Shaping a nanobody against an ATP synthase subunit

A phenylalanine lies on a beta strand of this target, with a tyrosine, a histidine and two valines sharing the same site. The protein comes from a Candidatus Saccharibacteria bacterium and contains the N-terminal domain of the ATP synthase F1 delta/epsilon subunit. The binder is a nanobody of 126 residues. All structures and effects on binding described here are computed predictions, and none was measured in a laboratory.

Target sequence: MAFGKKKAAVAPKEEAKPQKKEELKDEKGKPLMHVKVYAPFKNYFDEPAYSISAENHTGPFDILPRHHNFMTLMSACEMKIVAPTGDKTIRITRAVMHVKADQVVVFLDV

Starting nanobody: QVQLVESGGGSVQAGGSLRLSCAASGNISSILAYGWFRQAPGKEREGVAALFLVFGKPYYADSVKGRFTVSLDNAKNTVYLQMNSLKPEDTALYYCAAISPAEFLQRKGPDYYSYWGQGTQVTVSA

Predicted structure:
């Protein structure tokens, strides 16, 4: 499977136009979303995933691929990520989650 | 798009102070965090300080904690790095950076900040 992309070595370049994303799927067609979990100077996770389970002020919630746009302040919890590479659990005290276009970004308050 | 322009670098003797500025312009309402990074000759770029806006809370590398302070002036859309008790080891090119969710898709590794300034040099002599 060829993504066919050339690897740019350095200098980030502006991508001027908005681009439509193709739906991310595994080999069997199961939907995926791309998940990134950041702390100020450290990346804890940067892979595709089937689901994330976490908690906010209203209680437990799950995020699946194709989820609508969503932003929430997360409560202390064990955030669970189910992914093709295996399941991960990240214990958090506070975080912000941002969901858009099959991308989930979590900023950790560490 | 966001533009970041650093200023305030210069030469100073050990024990001195400098204040760096990072003026942000463009679509800045989308920014979630600002960061200061530095790169010394022959070394990899390292994080120095960060301000996660939703938490309103600064974060510091251990090597600068207690000496450096990051802050944001919302009225001027300017991020500052106050550097006190400078040491020769702080000599580096200092970069301002910012995170916007619109640019996350293609990035991996240490370059997860979306926008970067051109850098401002800080030189600390013994």
């Amino acid at each position: 499977m060829a993504f066919g992309k050339k690897k740019a070595a350095v200098a980030p370049k502006e991508e001027a136009k908005p681009q439509k994303k193709e739906e991310l799927k595994d080999e069997k067609g199961k939907p995926l979303m791309h998940v990134k979990v950041y702390a100020p100077f450290k990346n804890y996770f940067d892979e595709p995933a089937y689901s994330i389970s976490a908690e906010n002020h209203t209680g437990p919630f799950d995020i699946l691929p194709r989820h609508h746009n969503f932003m929430t302040l997360m409560s202390a919890c064990e955030m669970k990520i189910v992914a093709p590479t295996g399941d991960k659990t990240i214990r958090i005290t506070r975080a912000v989650m941002h969901v858009k276009a099959d991308q989930v970004v979590v900023f950790l308050d560490v | 798009q966001v533009q970041l322009v650093e200023s305030g670098g210069g030469s100073v003797q050990a024990g001195g102070s400098l204040r760096l500025s990072c003026a942000a312009s463009g679509n800045i309402s989308s920014i979630l965090a600002y960061g200061w990074f530095r790169q010394a000759p022959g070394k990899e770029r390292e994080g120095v300080a960060a301000l996660f806006l939703v938490f309103g809370k600064p974060y510091y590398a251990d090597s600068v904690k207690g000496r450096f302070t990051v802050s944001l002036d919302n009225a001027k859309n300017t991020v500052y790095l106050q550097m006190n008790s400078l040491k020769p080891e702080d000599t580096a090119l200092y970069y301002c950076a910012a995170i916007s969710p619109a640019e996350f898709l293609q990035r991996k590794g240490p370059d997860y900040y979306s926008y970067w300034g051109q850098g401002t040099q800080v030189t600390v002599s013994a």

Residues are numbered sequentially along each chain, not by an antibody scheme. The phenylalanine is target Phe107, and at the outset all three nanobody CDR loops touch it. Swaps always refer to the nanobody, and each variant is compared with the parent, the best design so far.

A50G/F52D changes two CDR2 residues: Ala50, which rests against target Phe41, and Phe52, which covers target Pro40 and Phe107. The variant scores far below the parent. No reliable binding pose emerges. Removing a methyl group and replacing a ring with a charge probably suits this nonpolar patch poorly, though the two effects cannot be separated.

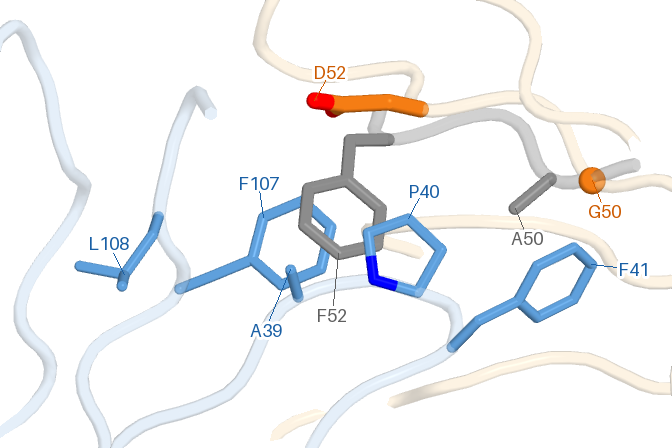
A50G/F52D near target Pro40, Phe41 and Phe107, with old side chains in gray, new ones in orange and target residues in blue. The close-ups each come from a single predicted structure, whose polar contacts are dashed; some don't hold up in repeat predictions, and the text doesn't count them.

Y112Q replaces a CDR3 tyrosine that lies against target Tyr38 and Phe41 and hydrogen bonds to the backbone of Pro40 and Phe41. The result is a predicted gain, making this the new parent. The pose shifts, and Gln112 forms a backbone hydrogen bond with target Tyr38. Nanobody Leu32, Phe52 and Ile99 gain contacts while Phe104 and Arg107 lose some, so the slimmer side chain may help by letting the nanobody reseat.

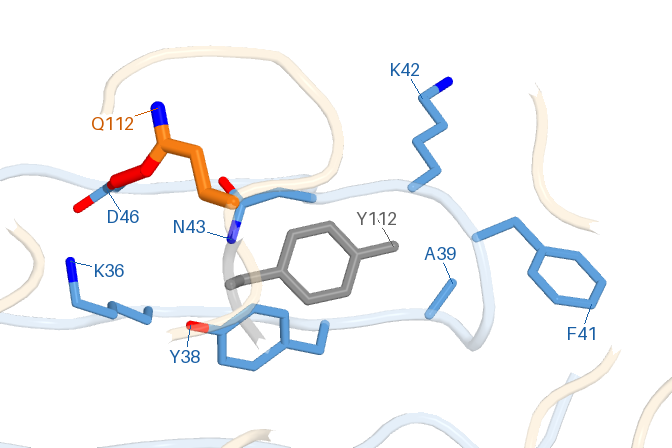
Y112Q beside target Tyr38, Ala39 and Phe41.

K108D reverses the charge of a CDR3 lysine that has no lasting contact with the target. This variant is inferior by the score and is dropped. The aspartate finds no partner either, while nanobody Leu32 and Ile99 lose hold of target His98 and Tyr38. Any effect seems indirect.

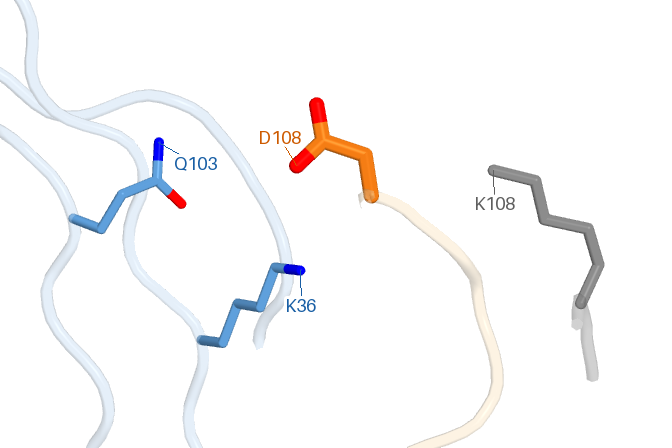
K108D near target Lys36 and Gln103, with the old binder laid onto the new pose.

F104L/R107S alters CDR3 at Phe104, which now touches target Gln103, and at Arg107, which holds nothing steadily. The pair is predicted to boost binding and is carried forward. In a shifted pose, Leu104 settles against target Val105 and Phe107, and Ser107 makes a backbone hydrogen bond with target Lys36. Nanobody Pro101 and Leu105 reach target Phe107 and His98, respectively. Smaller side chains may let the loop fit the strands more closely, but neither swap can take sole credit.

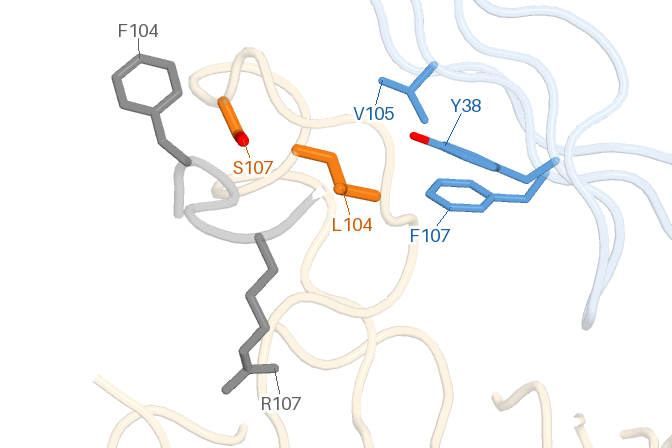
F104L/R107S with target Tyr38, Val105 and Phe107, the old binder laid onto the new pose.

F55Q/G109Y involves Phe55 in CDR2, which spans target Arg94, Ala95, Leu108 and Asp109, and Gly109 in CDR3, which has a backbone hydrogen bond with target Lys36. A large predicted loss follows. Gln55 offers only a hydrogen bond to Arg94, and Tyr109 merely grazes Lys36 and Tyr38. Both the lost ring contacts and the lost backbone bond could contribute.

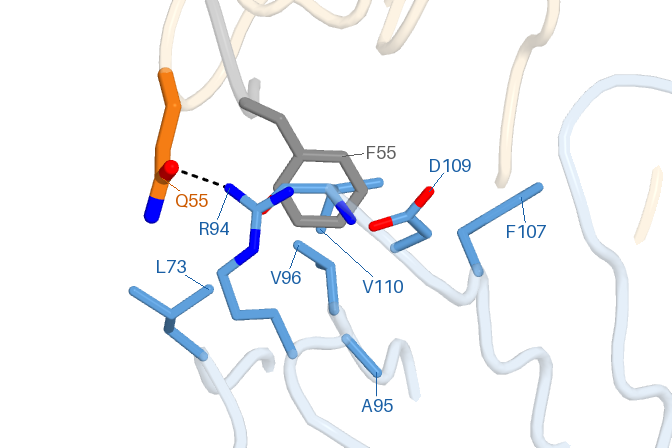
F55Q, from F55Q/G109Y, among target Arg94, Ala95, Val96 and Asp109.

G109P changes that same glycine, with its bond to target Lys36, on its own. It scores below the parent. Pro109 makes no stable contact, and nanobody Pro101 and Leu104 slip off target Phe107. The loop may need glycine's small size and backbone freedom here.

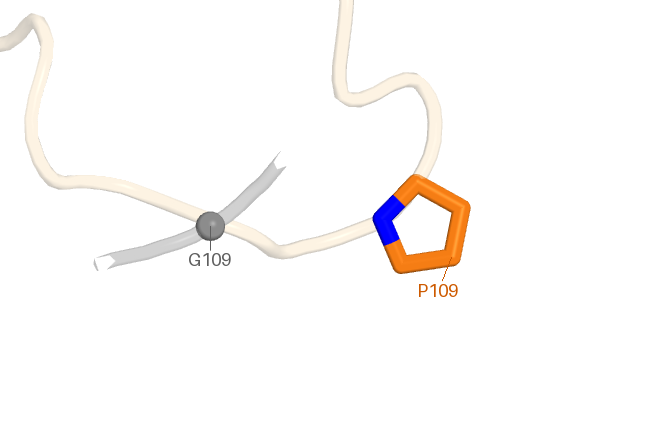
G109P, with the old binder laid onto the new pose and no target residue close enough to draw.

F52L/K57R swaps the ring over target Pro40 and Phe107, along with the CDR2 lysine that forms a salt bridge with target Asp109. The combination is predicted to diminish binding. Leu52 keeps both partners, and Arg57 keeps the bridge and bonds to the backbone of target Val110, but it also approaches the positive target Arg94. That repulsion may cost something, as may the lost hydrogen bond between nanobody Tyr59 and Asp109.

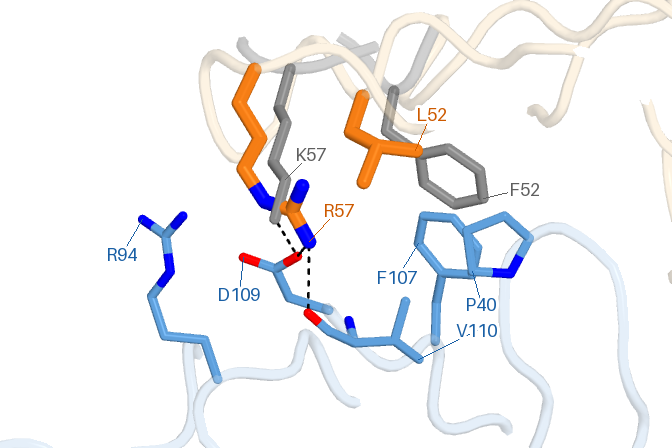
F52L/K57R with target Pro40, Arg94, Phe107, Asp109 and Val110.

K57R/Q112L pairs the same swap at the salt bridge with one at Gln112, which in this parent leans on target Tyr38 and Phe107 and hydrogen bonds to the backbone of Ala39 and Pro40. By the score, the variant is inferior. Leu112 still touches both rings, but its side chain cannot hydrogen bond, a plausible cause. Arg57 again sits close to target Arg94, however, so the blame is uncertain.

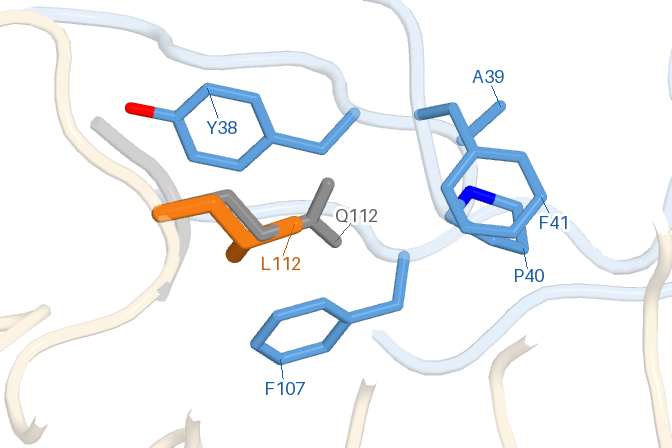
Q112L, from K57R/Q112L, next to target Tyr38, Ala39, Pro40 and Phe107.

I99K/K108T replaces CDR3 Ile99, which sits against target Phe107, and Lys108, which now just brushes target Lys36. It scores far below the parent. Lys99 touches target Tyr38 instead, Thr108 holds nothing, and nanobody Pro101 leaves target His98 and Phe107. A charge in the middle of the nonpolar contact is the likelier problem, though it is not tested alone.

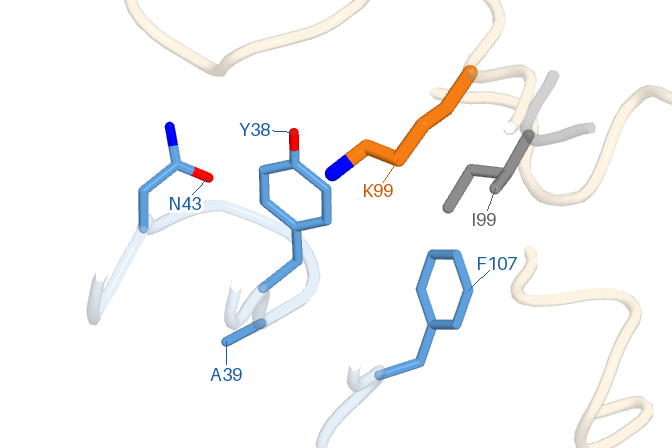
I99K, from I99K/K108T, near target Tyr38, Ala39, Asn43 and Phe107.

Y59W/G109N changes Tyr59 in CDR2, which touches target Pro40 and Phe41 and hydrogen bonds to Asp109, and the glycine bonded to target Lys36. The predicted loss is large. The complex cannot be modelled with confidence, so there are no new contacts to read. Tryptophan's bulk, the missing hydroxyl or the loss of glycine could each be responsible.

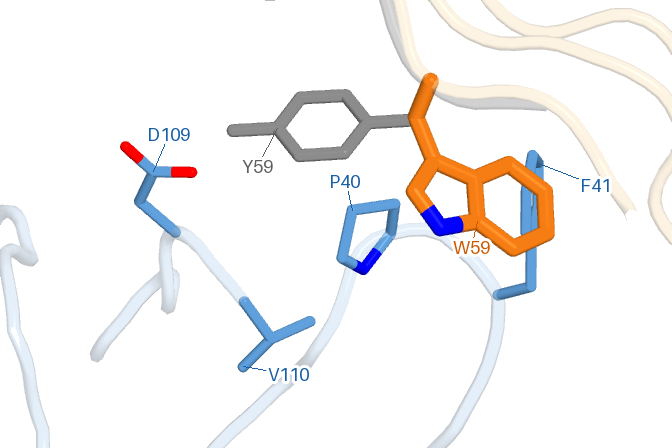
Y59W, from Y59W/G109N, with target Pro40, Phe41, Asp109 and Val110, the variant laid onto the earlier design's pose.

K57R/I99F lengthens the partner of target Asp109 and puts a ring in place of the isoleucine on target Phe107. This is predicted to diminish binding sharply. The salt bridge survives and Phe99 reaches target Val105 as well as Phe107, but nanobody Leu32 and Pro101 both lose Phe107. The larger side chain may crowd out its neighbors.

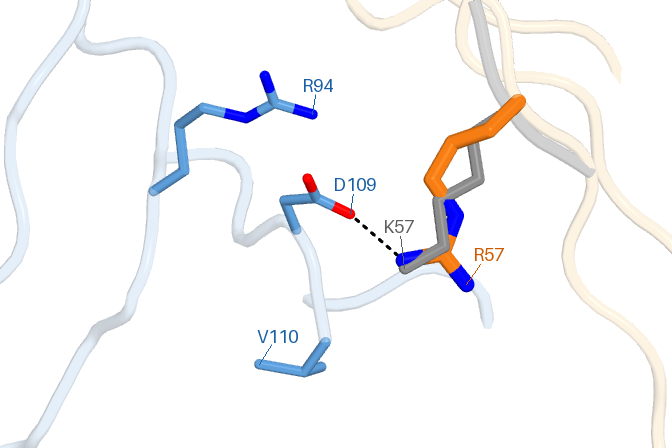
K57R, from K57R/I99F, beside target Arg94, Asp109 and Val110.

F55L trims the ring that spans target Arg94, Ala95, Leu108 and Asp109. The outcome is a predicted loss. Leu55 touches only target Val96 and Asp109, the pose moves, and nanobody Pro101 and Leu105 part from target His98. Hydrophobicity alone seems insufficient where a broad, flat side chain can cover more surface.

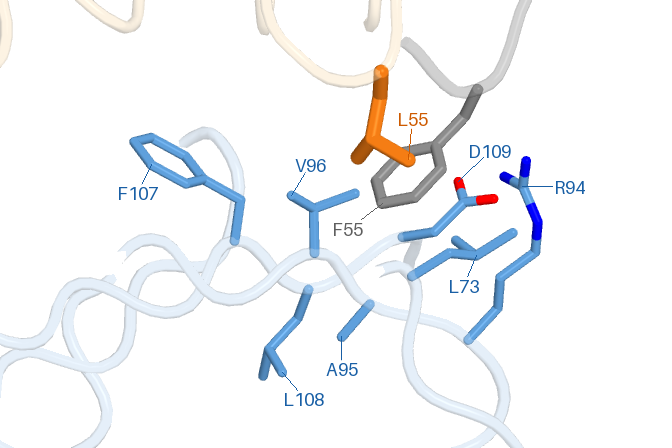
F55L among target Arg94, Ala95, Val96, Leu108 and Asp109.

V54F/F55W enlarges that same ring and the adjacent Val54, which touches target Val96. The variant scores about level with the parent, which stays. Trp55 keeps all of phenylalanine's partners and adds target Val96, while Phe54 extends to target Leu73. There appears to be room for large aromatics here, but the extra contact brings no predicted benefit.

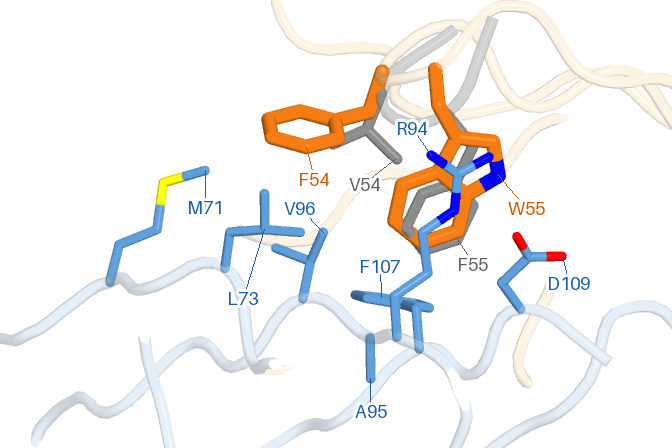
V54F/F55W with target Leu73, Arg94, Ala95, Val96 and Asp109.

L105R/Q112W replaces CDR3 Leu105, nestled among target His98, Val99, Lys100, Gln103 and Val105, and the glutamine bonded to the backbone of target Ala39 and Pro40. The variant is far inferior by the score. The pose shifts, leaving Arg105 only in faint contact with target Lys36. Trp112 lies along target Tyr38, Phe41, Lys42 and Asn43 without glutamine's hydrogen bonds. Its new contacts probably cannot repay what both positions give up.

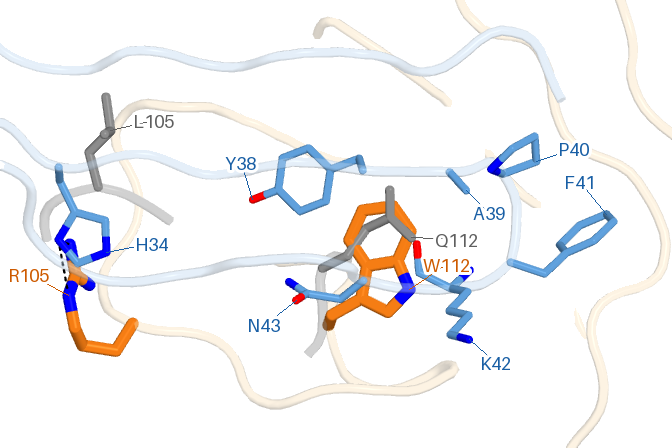
L105R/Q112W with target His34, Tyr38, Phe41, Lys42 and Asn43, the old binder laid onto the new pose.

P110G removes a CDR3 proline that makes backbone hydrogen bonds with target Tyr38 and Asn43. Predicted binding is essentially unchanged, and the parent is retained. Gly110 keeps the bond to Tyr38 and trades Asn43 for target Asp46, suggesting that the main chain matters more here than the proline ring.

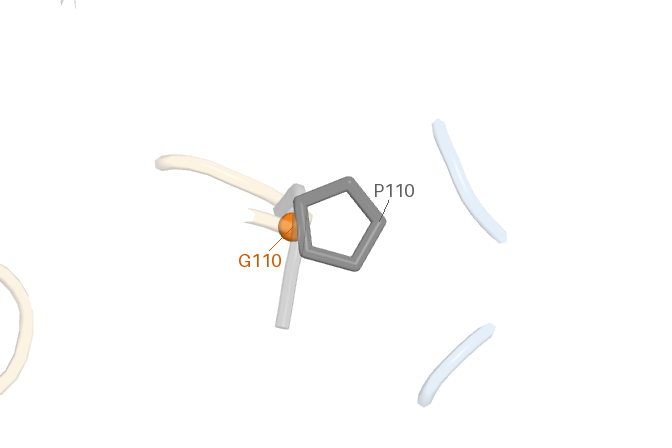
P110G, with the old binder laid onto the new pose and no target residue near enough to show.

F55Y/Y59F adds a hydroxyl to the ring by target Arg94 and removes one from the tyrosine bonded to target Asp109. Together they bring a large predicted loss. Tyr55 touches just target Leu73 and Arg94, and Phe59 stays against Pro40 and Asp109 without the hydrogen bond. Either the displaced ring or the missing bond may explain it.

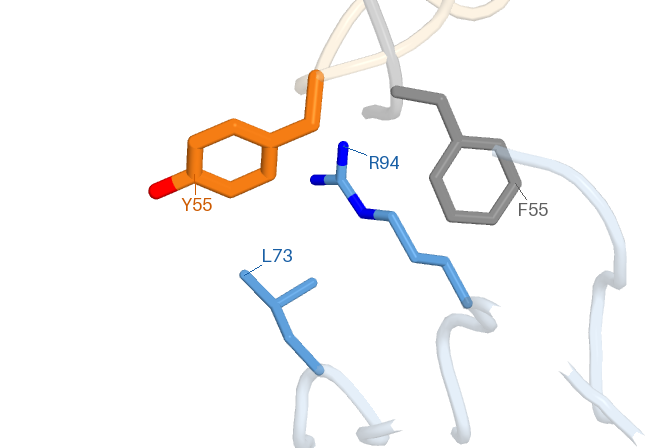
F55Y, from F55Y/Y59F, near target Leu73 and Arg94, with the old binder laid onto the new pose.

L32I/P101V changes Leu32 in CDR1, which touches target Phe107, and Pro101 in CDR3, which touches both His98 and Phe107. The score hardly moves, so neither swap is kept. Ile32 stays on Phe107, while Val101 retains only His98. Nonpolar side chains of similar size seem to be tolerated.

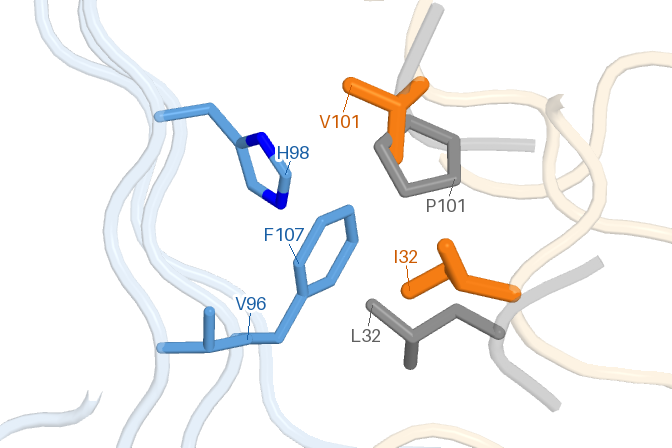
L32I/P101V with target Val96, His98 and Phe107.

K57R/K108D revisits the lysine paired with target Asp109 and the lysine that skims target Lys36. This variant scores above the parent and replaces it. Arg57 preserves the salt bridge, and Asp108 forms another with target Lys21, plus a hydrogen bond to target Gln103. K108D alone found no partner and scored lower in an earlier parent, so the loop as reshaped by F104L/R107S may be what brings these residues within reach. A contribution from Arg57 cannot be excluded.

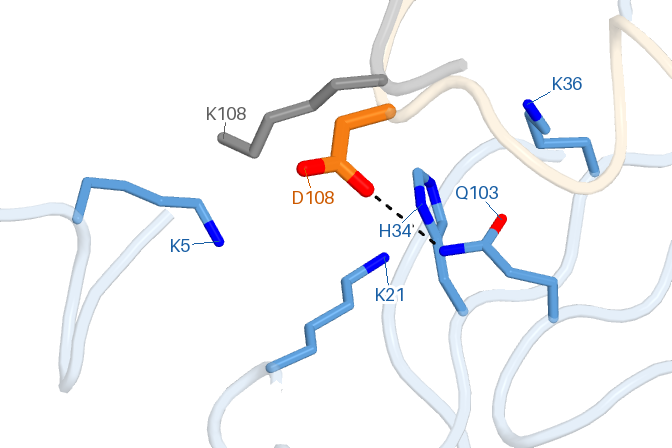
K108D, from K57R/K108D, among target Lys21, His34, Lys36 and Gln103.

P101D/P110T replaces the proline on target His98 and Phe107 and the proline bonded through the backbone to target Tyr38 and Asn43. It is predicted to diminish binding greatly. Asp101 scarcely reaches His98, Thr110 keeps only the Asn43 bond, and nanobody Leu105 loses target His98 and Val99. Since valine at 101 and glycine at 110 were tolerated, a charge beside the nonpolar patch is a reasonable suspect, although threonine may also hurt.

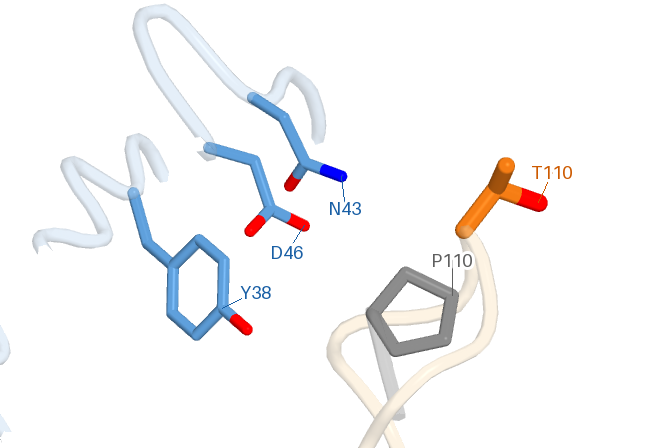
P110T, from P101D/P110T, near target Tyr38, Asn43 and Asp46.

The best design carries K57R/F104L/R107S/K108D/Y112Q. It scores far above the starting nanobody, and its interface is predicted with confidence.

Final nanobody: QVQLVESGGGSVQAGGSLRLSCAASGNISSILAYGWFRQAPGKEREGVAALFLVFGRPYYADSVKGRFTVSLDNAKNTVYLQMNSLKPEDTALYYCAAISPAELLQSDGPDQYSYWGQGTQVTVSA

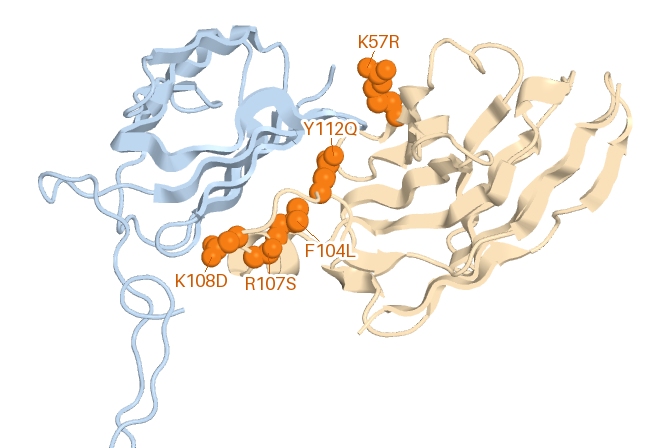
The whole final complex, with the target in pale blue, the nanobody in pale orange and side chains that differ from the start as orange spheres.

The predictions favor a close nonpolar fit around target Phe107, supplied by nanobody Leu32, Phe52, Ile99, Pro101 and Leu104, with Leu105 alongside on target His98 and Val105. Position 55 does best with a broad ring, phenylalanine or perhaps tryptophan, over target Arg94, Ala95 and Leu108.

Around this core, the favored contacts are polar. Target Asp109 takes a positive side chain at nanobody position 57 and a hydrogen bond from Tyr59. Nanobody Gln112 bonds to the backbone of target Ala39 and Pro40, while Ser107, Gly109 and Pro110 make backbone bonds along target Lys36, Tyr38 and Asn43. An aspartate at 108 appears useful when it can reach target Lys21 and Gln103.

The predictions argue against replacing nanobody Gly109 or putting leucine at 55. With less certainty, because the swaps came in pairs, they also disfavor charges at 52, 99, 101 and 105, a ring at 99, and giving up the hydrogen bonds of Tyr59 or Gln112.